Biochemist: The target is an excisionase family DNA-binding protein from an unclassified Frankia.

Target sequence: MAIPRLADAGPPPVLHSPEGGARQLGISRAQMFKLLATGEVASVKIGRLRRIPHGSLVAYVERLQTEQGAA

Starting nanobody: EVQLVESGGGLVRAGGSLRLSCAASLRSPTLEIEFMGWFRQDPGKEREFVAAILWSDGITSYPDSVKGRFTISKDNARNAVYLQMNNLKPEDTAVYYCAVDALYSPGGQQWDYWGQGTQVTVSS

Computed backbone of the complex, before any changes:
Amino acid sequence: MAIPRLADAGPPPVLHSPEGGARQLGISRAQMFKLLATGEVASVKIGRLRRIPHGSLVAYVERLQTEQGAA
Amino acid sequence: EVQLVESGGGLVRAGGSLRLSCAASLRSPTLEIEFMGWFRQDPGKEREFVAAILWSDGITSYPDSVKGRFTISKDNARNAVYLQMNNLKPEDTAVYYCAVDALYSPGGQQWDYWGQGTQVTVSS
Repeated sequence: MAIPRLADAGPPPVLHSPEGGARQLGISRAQMFKLLATGEVASVKIGRLRRIPHGSLVAYVERLQTEQGAA
Repeated sequence: EVQLVESGGGLVRAGGSLRLSCAASLRSPTLEIEFMGWFRQDPGKEREFVAAILWSDGITSYPDSVKGRFTISKDNARNAVYLQMNNLKPEDTAVYYCAVDALYSPGGQQWDYWGQGTQVTVSS
């Protein structure tokens, strides 16, 4: 198992692969697939590639925080 | 362009089973299926996700409401998906739509292509 790379100070990528997006959220590839299929995480298509804008990941986390933290 | 043809809907008693089929015809050589799936909709309500399958490796996804009762499967040679619906409940009554999320699709929208729908009615 590869050791996770230490976070660096640089900005996050503009677009993530589905696998990269899953790693950012700490979820499995299958769980990311579910989020993409339902539209809970928005994505874009570049030719044969599906890519996840970084903002889509942030927005998803913010919705979870709002839904679970509203009280 | 993708044309979707659904079949297999009908009337069944609670506890029964139905199997839905959907065949896709790809009219553009550049279009490529990424996901196929099923959604359902009651009149006056929003469309509800039911099942999806990732075309490349067969990973499936279901909401809790149908998990364990519904199974999606695919036949790559026929560009077809199937939805086996077991232990049906009156709450499963809806129009069921087949959908495709394609790569190289115009506009780059998710779930770009939809079938006409097939009615499933589950009586008590």

Structural biologist: Every structure, gain, loss and neutral result here is a computational estimate, not a measurement.

Biochemist: Numbering each chain sequentially, what does L to Q at position 103 in the binder's CDR3 do?

Structural biologist: The candidate ranks worse than the starting template. L103 rests against target R48, whereas the glutamine version cannot be placed reliably. A polar amide may be a poor substitute for that nonpolar contact.

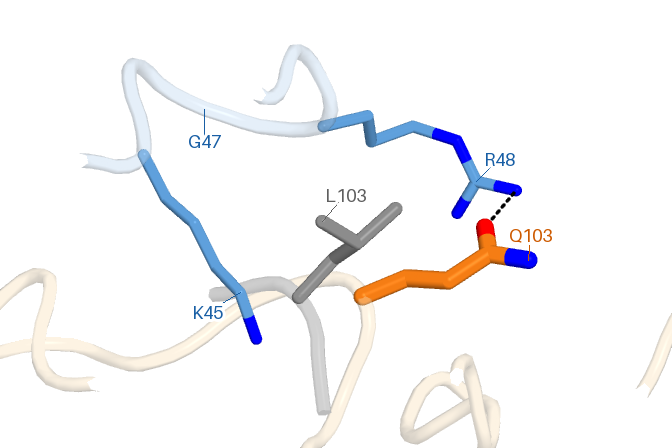
L to Q at position 103 near target K45, G47 and R48, with the old side chain gray, the new one orange and target residues blue. Throughout, dashed lines are the polar contacts of just the one model drawn; the text counts only contacts that most of the models share.

Biochemist: And F to W at position 35, in CDR1?

Structural biologist: The modelled interface deteriorates. F35 lies against target F33 and R50. Tryptophan yields no dependable pose, perhaps because its larger ring fits that space poorly.

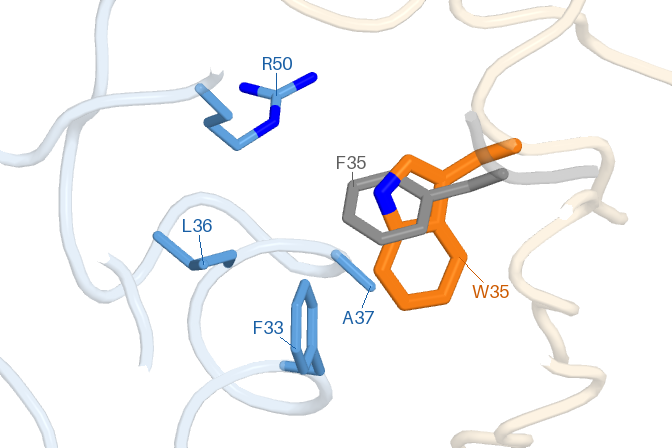
F to W at position 35, with target F33, L36, A37 and R50.

Biochemist: What about combining E to S at position 32, L to F at position 54 and P to E at position 106?

Structural biologist: That ranks worse. In the template, E32 forms a salt bridge with target R48, L54 touches target F33, and P106 has no steady partner. The candidate's placement is uncertain, and no single edit can be blamed.

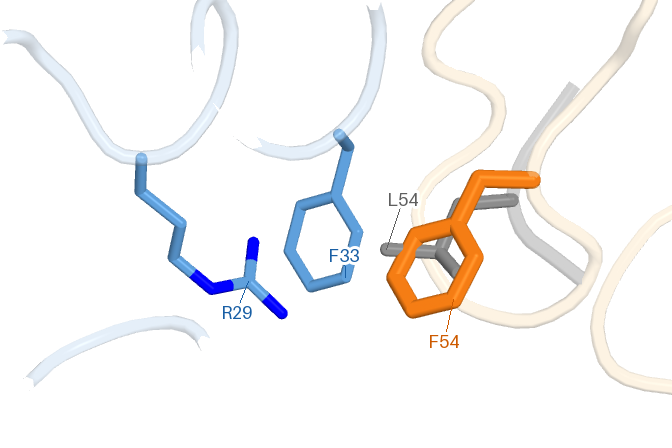
L to F at position 54, with target R29 and F33.

Biochemist: Suppose we take F to M at position 35, Y to D at position 104 and W to M at position 111.

Structural biologist: Together they are predicted to destabilize the complex. They remove aromatic rings that meet target F33 and R50, G47 and R48, and A37, respectively. No clear binding pose emerges to show which loss matters.

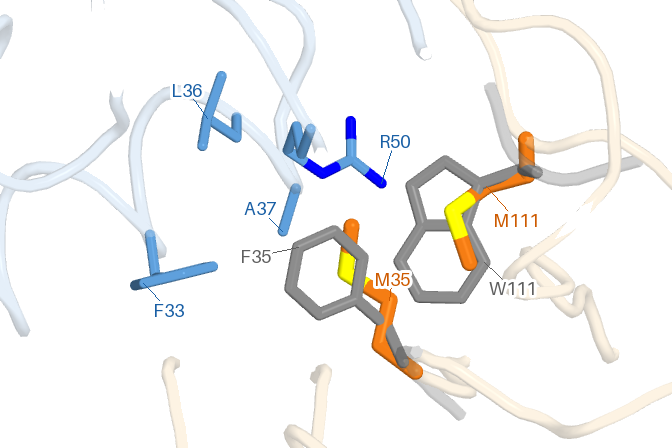
F to M at position 35 and W to M at position 111, with target F33, L36, A37 and R50.

Biochemist: How does Y to V at position 104 fare?

Structural biologist: It ranks worse. This CDR3 tyrosine leans on target G47 and R48 and makes a backbone-to-backbone hydrogen bond with G47. Valine branches near the backbone and might disturb that pairing, though its pose is unresolved.

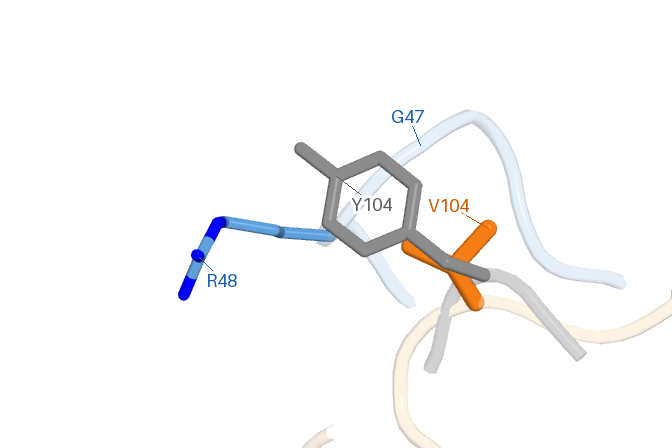
Y to V at position 104, with target G47 and R48.

Biochemist: Further along CDR3, Q to Y at position 109?

Structural biologist: The ranking is essentially unchanged, so Q109 stays. Both residues hydrogen-bond to target K45 through their backbone, which probably makes the side chain less important.

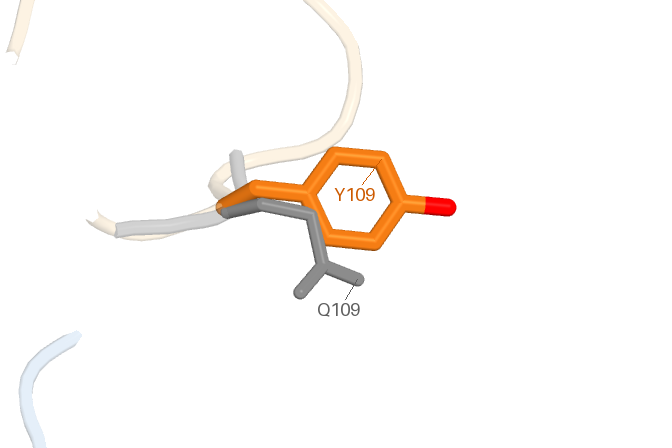
Q to Y at position 109, with no target residue close enough to draw.

Biochemist: What does L to F at position 54 do alone?

Structural biologist: The modelled interface deteriorates. Leucine in CDR2 meets target F33, but phenylalanine leaves the binder without a trustworthy placement. Simply offering F33 an aromatic partner appears insufficient.

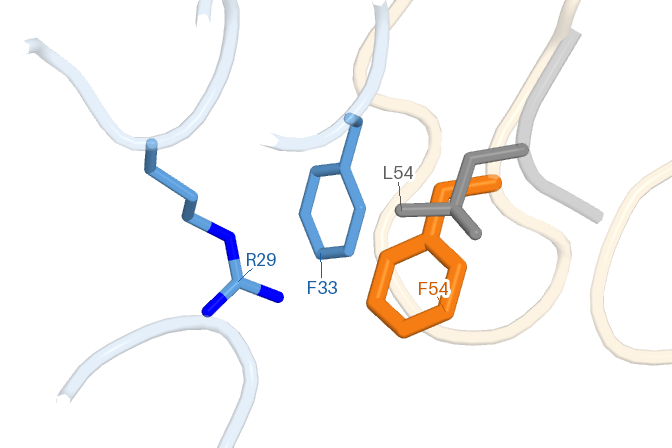
L to F at position 54, beside target R29 and F33.

Biochemist: And L to W at position 54, with D to E at position 57 and Y to N at position 104?

Structural biologist: This candidate ranks better and becomes the template. W54 still meets target F33, and E57 keeps the salt bridge to target R29. N104 no longer packs against target G47 but retains their backbone bond and its contact with target R48. Binder F35 also gains target L36. The credit belongs to the combination.

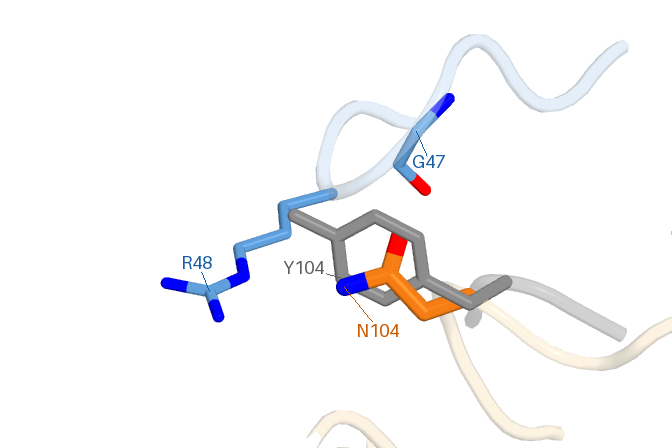
Y to N at position 104, with target G47 and R48.

Biochemist: From there, W to F at position 54?

Structural biologist: It is predicted to destabilize the complex. Phenylalanine still reaches target F33, but binder F35 loses target L36. The broader indole may help seat the neighbouring hydrophobic contacts.

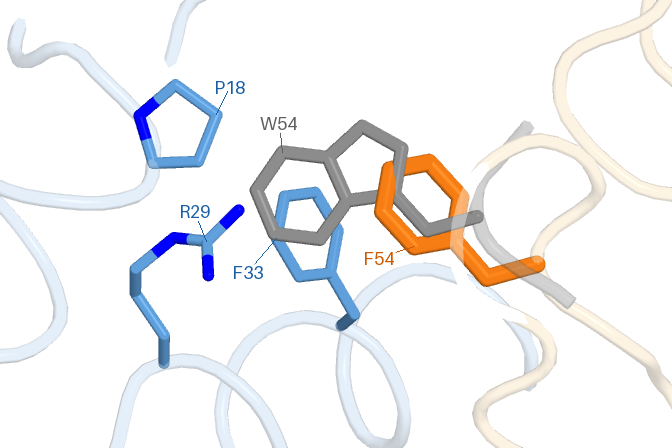
W to F at position 54, with target P18, R29 and F33.

Biochemist: What about F to M at position 35 by itself?

Structural biologist: That ranks worse. Methionine trades target F33, L36 and R50 for A37. Binder S61 loses target F33, although binder Y62 gains a backbone hydrogen bond to target K34. A flexible chain seems unable to replace the ring.

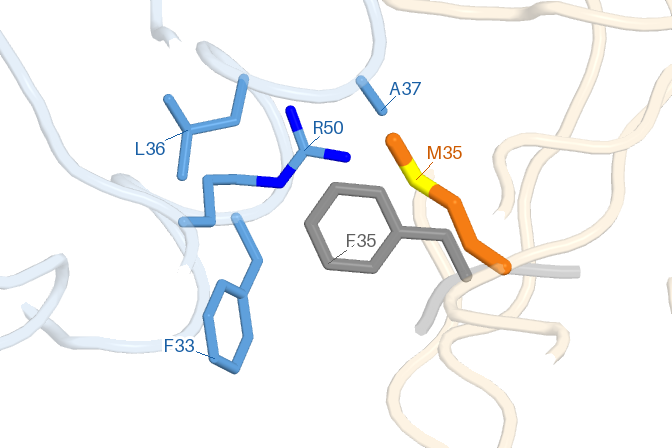
F to M at position 35, with target F33, L36, A37 and R50.

Biochemist: And N to D at position 104?

Structural biologist: The modelled interface deteriorates. Aspartate keeps the backbone bond and lies against target G47 and R48, but binder L103 loses R48. That loss may outweigh any benefit of a negative charge near arginine.

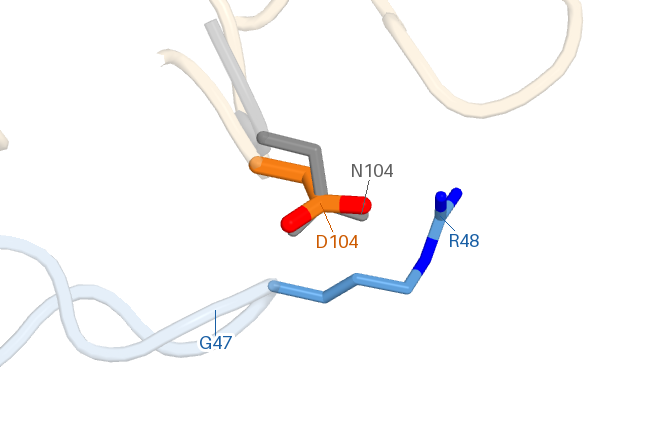
N to D at position 104, with target G47 and R48.

Biochemist: Back in CDR1, E to V at position 32?

Structural biologist: The modelled interface improves, and V32 joins the template. By now E32 only grazes target R48, as does valine, so there is apparently little to lose with the charge. Binder Y62 gains a backbone bond to target K34, but the local contacts don't explain the improvement.

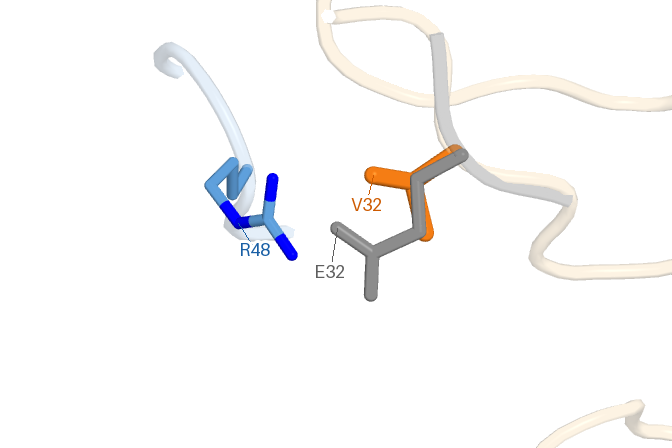
E to V at position 32, with target R48.

Biochemist: What happens with D to Y at position 101, in CDR3?

Structural biologist: It ranks far worse. D101 forms salt bridges with target K45 and R50, and with tyrosine no reliable pose is found. A bulky neutral ring presumably cannot stand in for a compact acid between positive charges.

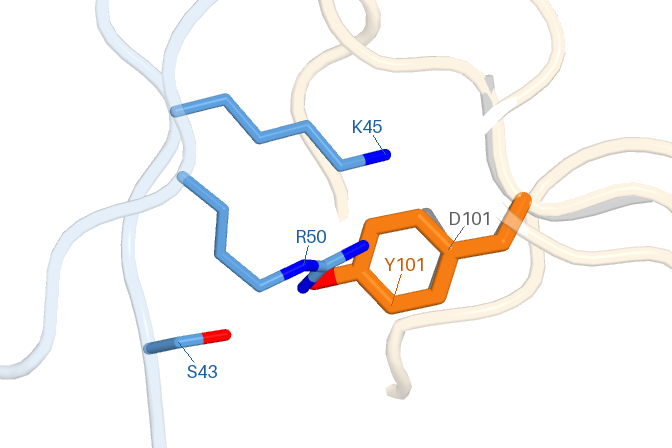
D to Y at position 101, laid onto the template's pose, with target S43, K45 and R50.

Biochemist: And E to D at position 34, in CDR1?

Structural biologist: That is predicted to stabilize the complex, and it is carried forward. Aspartate keeps the salt bridge to target R50 while giving up glutamate's packing there. Binder L103 gains R50, and binder N104 gains packing against target R48, suggesting that the shorter acid lets CDR3 settle closer.

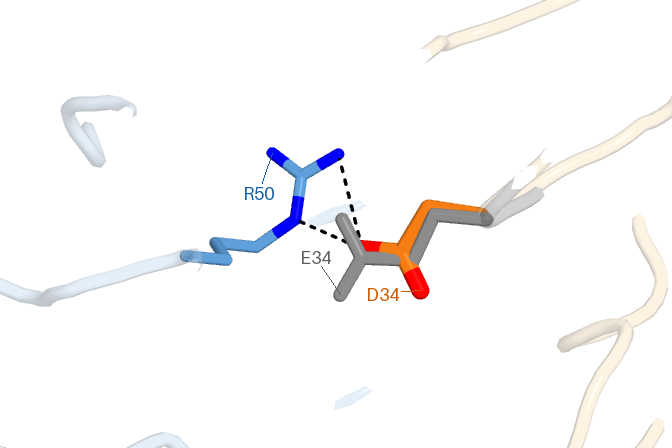
E to D at position 34, with target R50.

Biochemist: How about L to W at position 103?

Structural biologist: The modelled interface deteriorates sharply. Leucine touches target K45, R48 and R50, while tryptophan keeps only R48. Binder N104 loses its R48 packing and binder Y62 its bond to target K34, though binder Q110 gains one to target L36's backbone. The indole is probably too bulky to nestle among those long side chains.

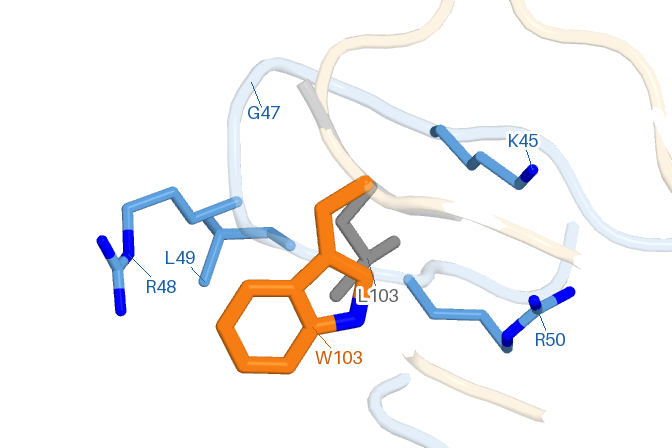
L to W at position 103, with target K45, G47, R48, L49 and R50.

Biochemist: G to A at position 108, also in CDR3?

Structural biologist: It ranks about level, and the template keeps glycine. Either residue merely brushes target K45, so the added methyl seems to matter little.

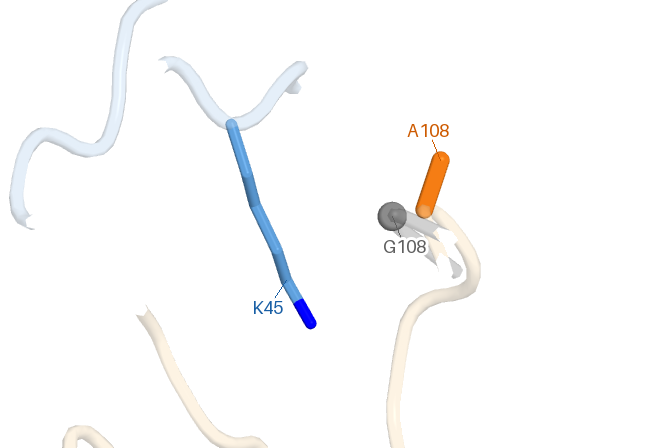
G to A at position 108, with target K45.

Biochemist: And F to I at position 35?

Structural biologist: The candidate ranks worse. Isoleucine loses target F33 and L36 and scarcely reaches R50. Binder W54 exchanges target P18 for L36 and R50, while target F33 gains binder E57 but loses A52 and S61. This rearrangement apparently fails to make up for the missing ring.

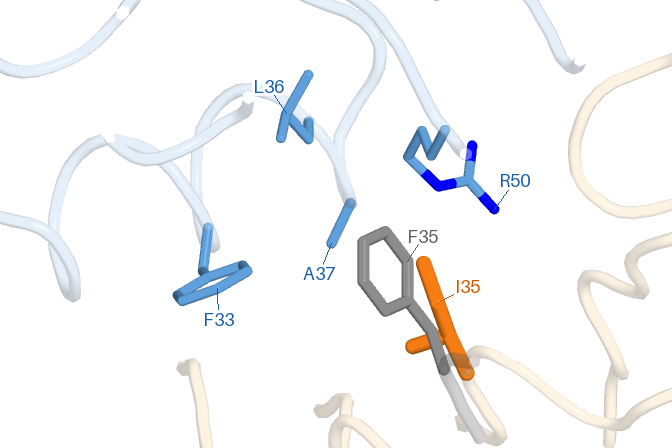
F to I at position 35, with target F33, L36, A37 and R50.

Biochemist: Which design comes out best overall?

Structural biologist: The template carrying V32, D34, W54, E57 and N104. It ranks far better than the start, with a confidently predicted interface.

Its sequence: EVQLVESGGGLVRAGGSLRLSCAASLRSPTLVIDFMGWFRQDPGKEREFVAAIWWSEGITSYPDSVKGRFTISKDNARNAVYLQMNNLKPEDTAVYYCAVDALNSPGGQQWDYWGQGTQVTVSS

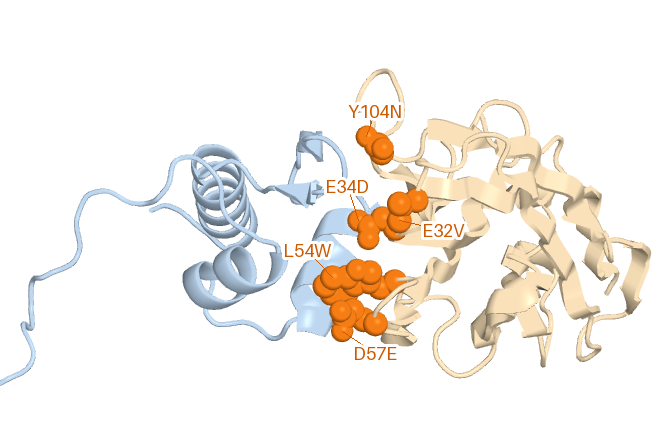
The final complex, with the target pale blue, the binder pale orange and side chains that differ from the start as orange spheres.

Biochemist: So what does this target want from a binder?

Structural biologist: The predictions favor acids facing its basic residues: binder D101 at target K45 and R50, the short D34 at R50, D112 at K45 and E57 at R29. They also favor closely fitted nonpolar groups, with binder F35 and W54 around target F33, L103 along K45, R48 and R50, and F49 and W111 against A37. Binder position 104 pairs its backbone with target G47, and asparagine suits it better than aspartate. Position 32 does better with valine than glutamate, while 108 and 109 tolerate the edits tried.

They argue against replacing F35 with tryptophan, methionine or isoleucine, and against phenylalanine at 54, valine at 104 or glutamine at 103. Above all, they disfavor bulky aromatics in place of D101 or L103.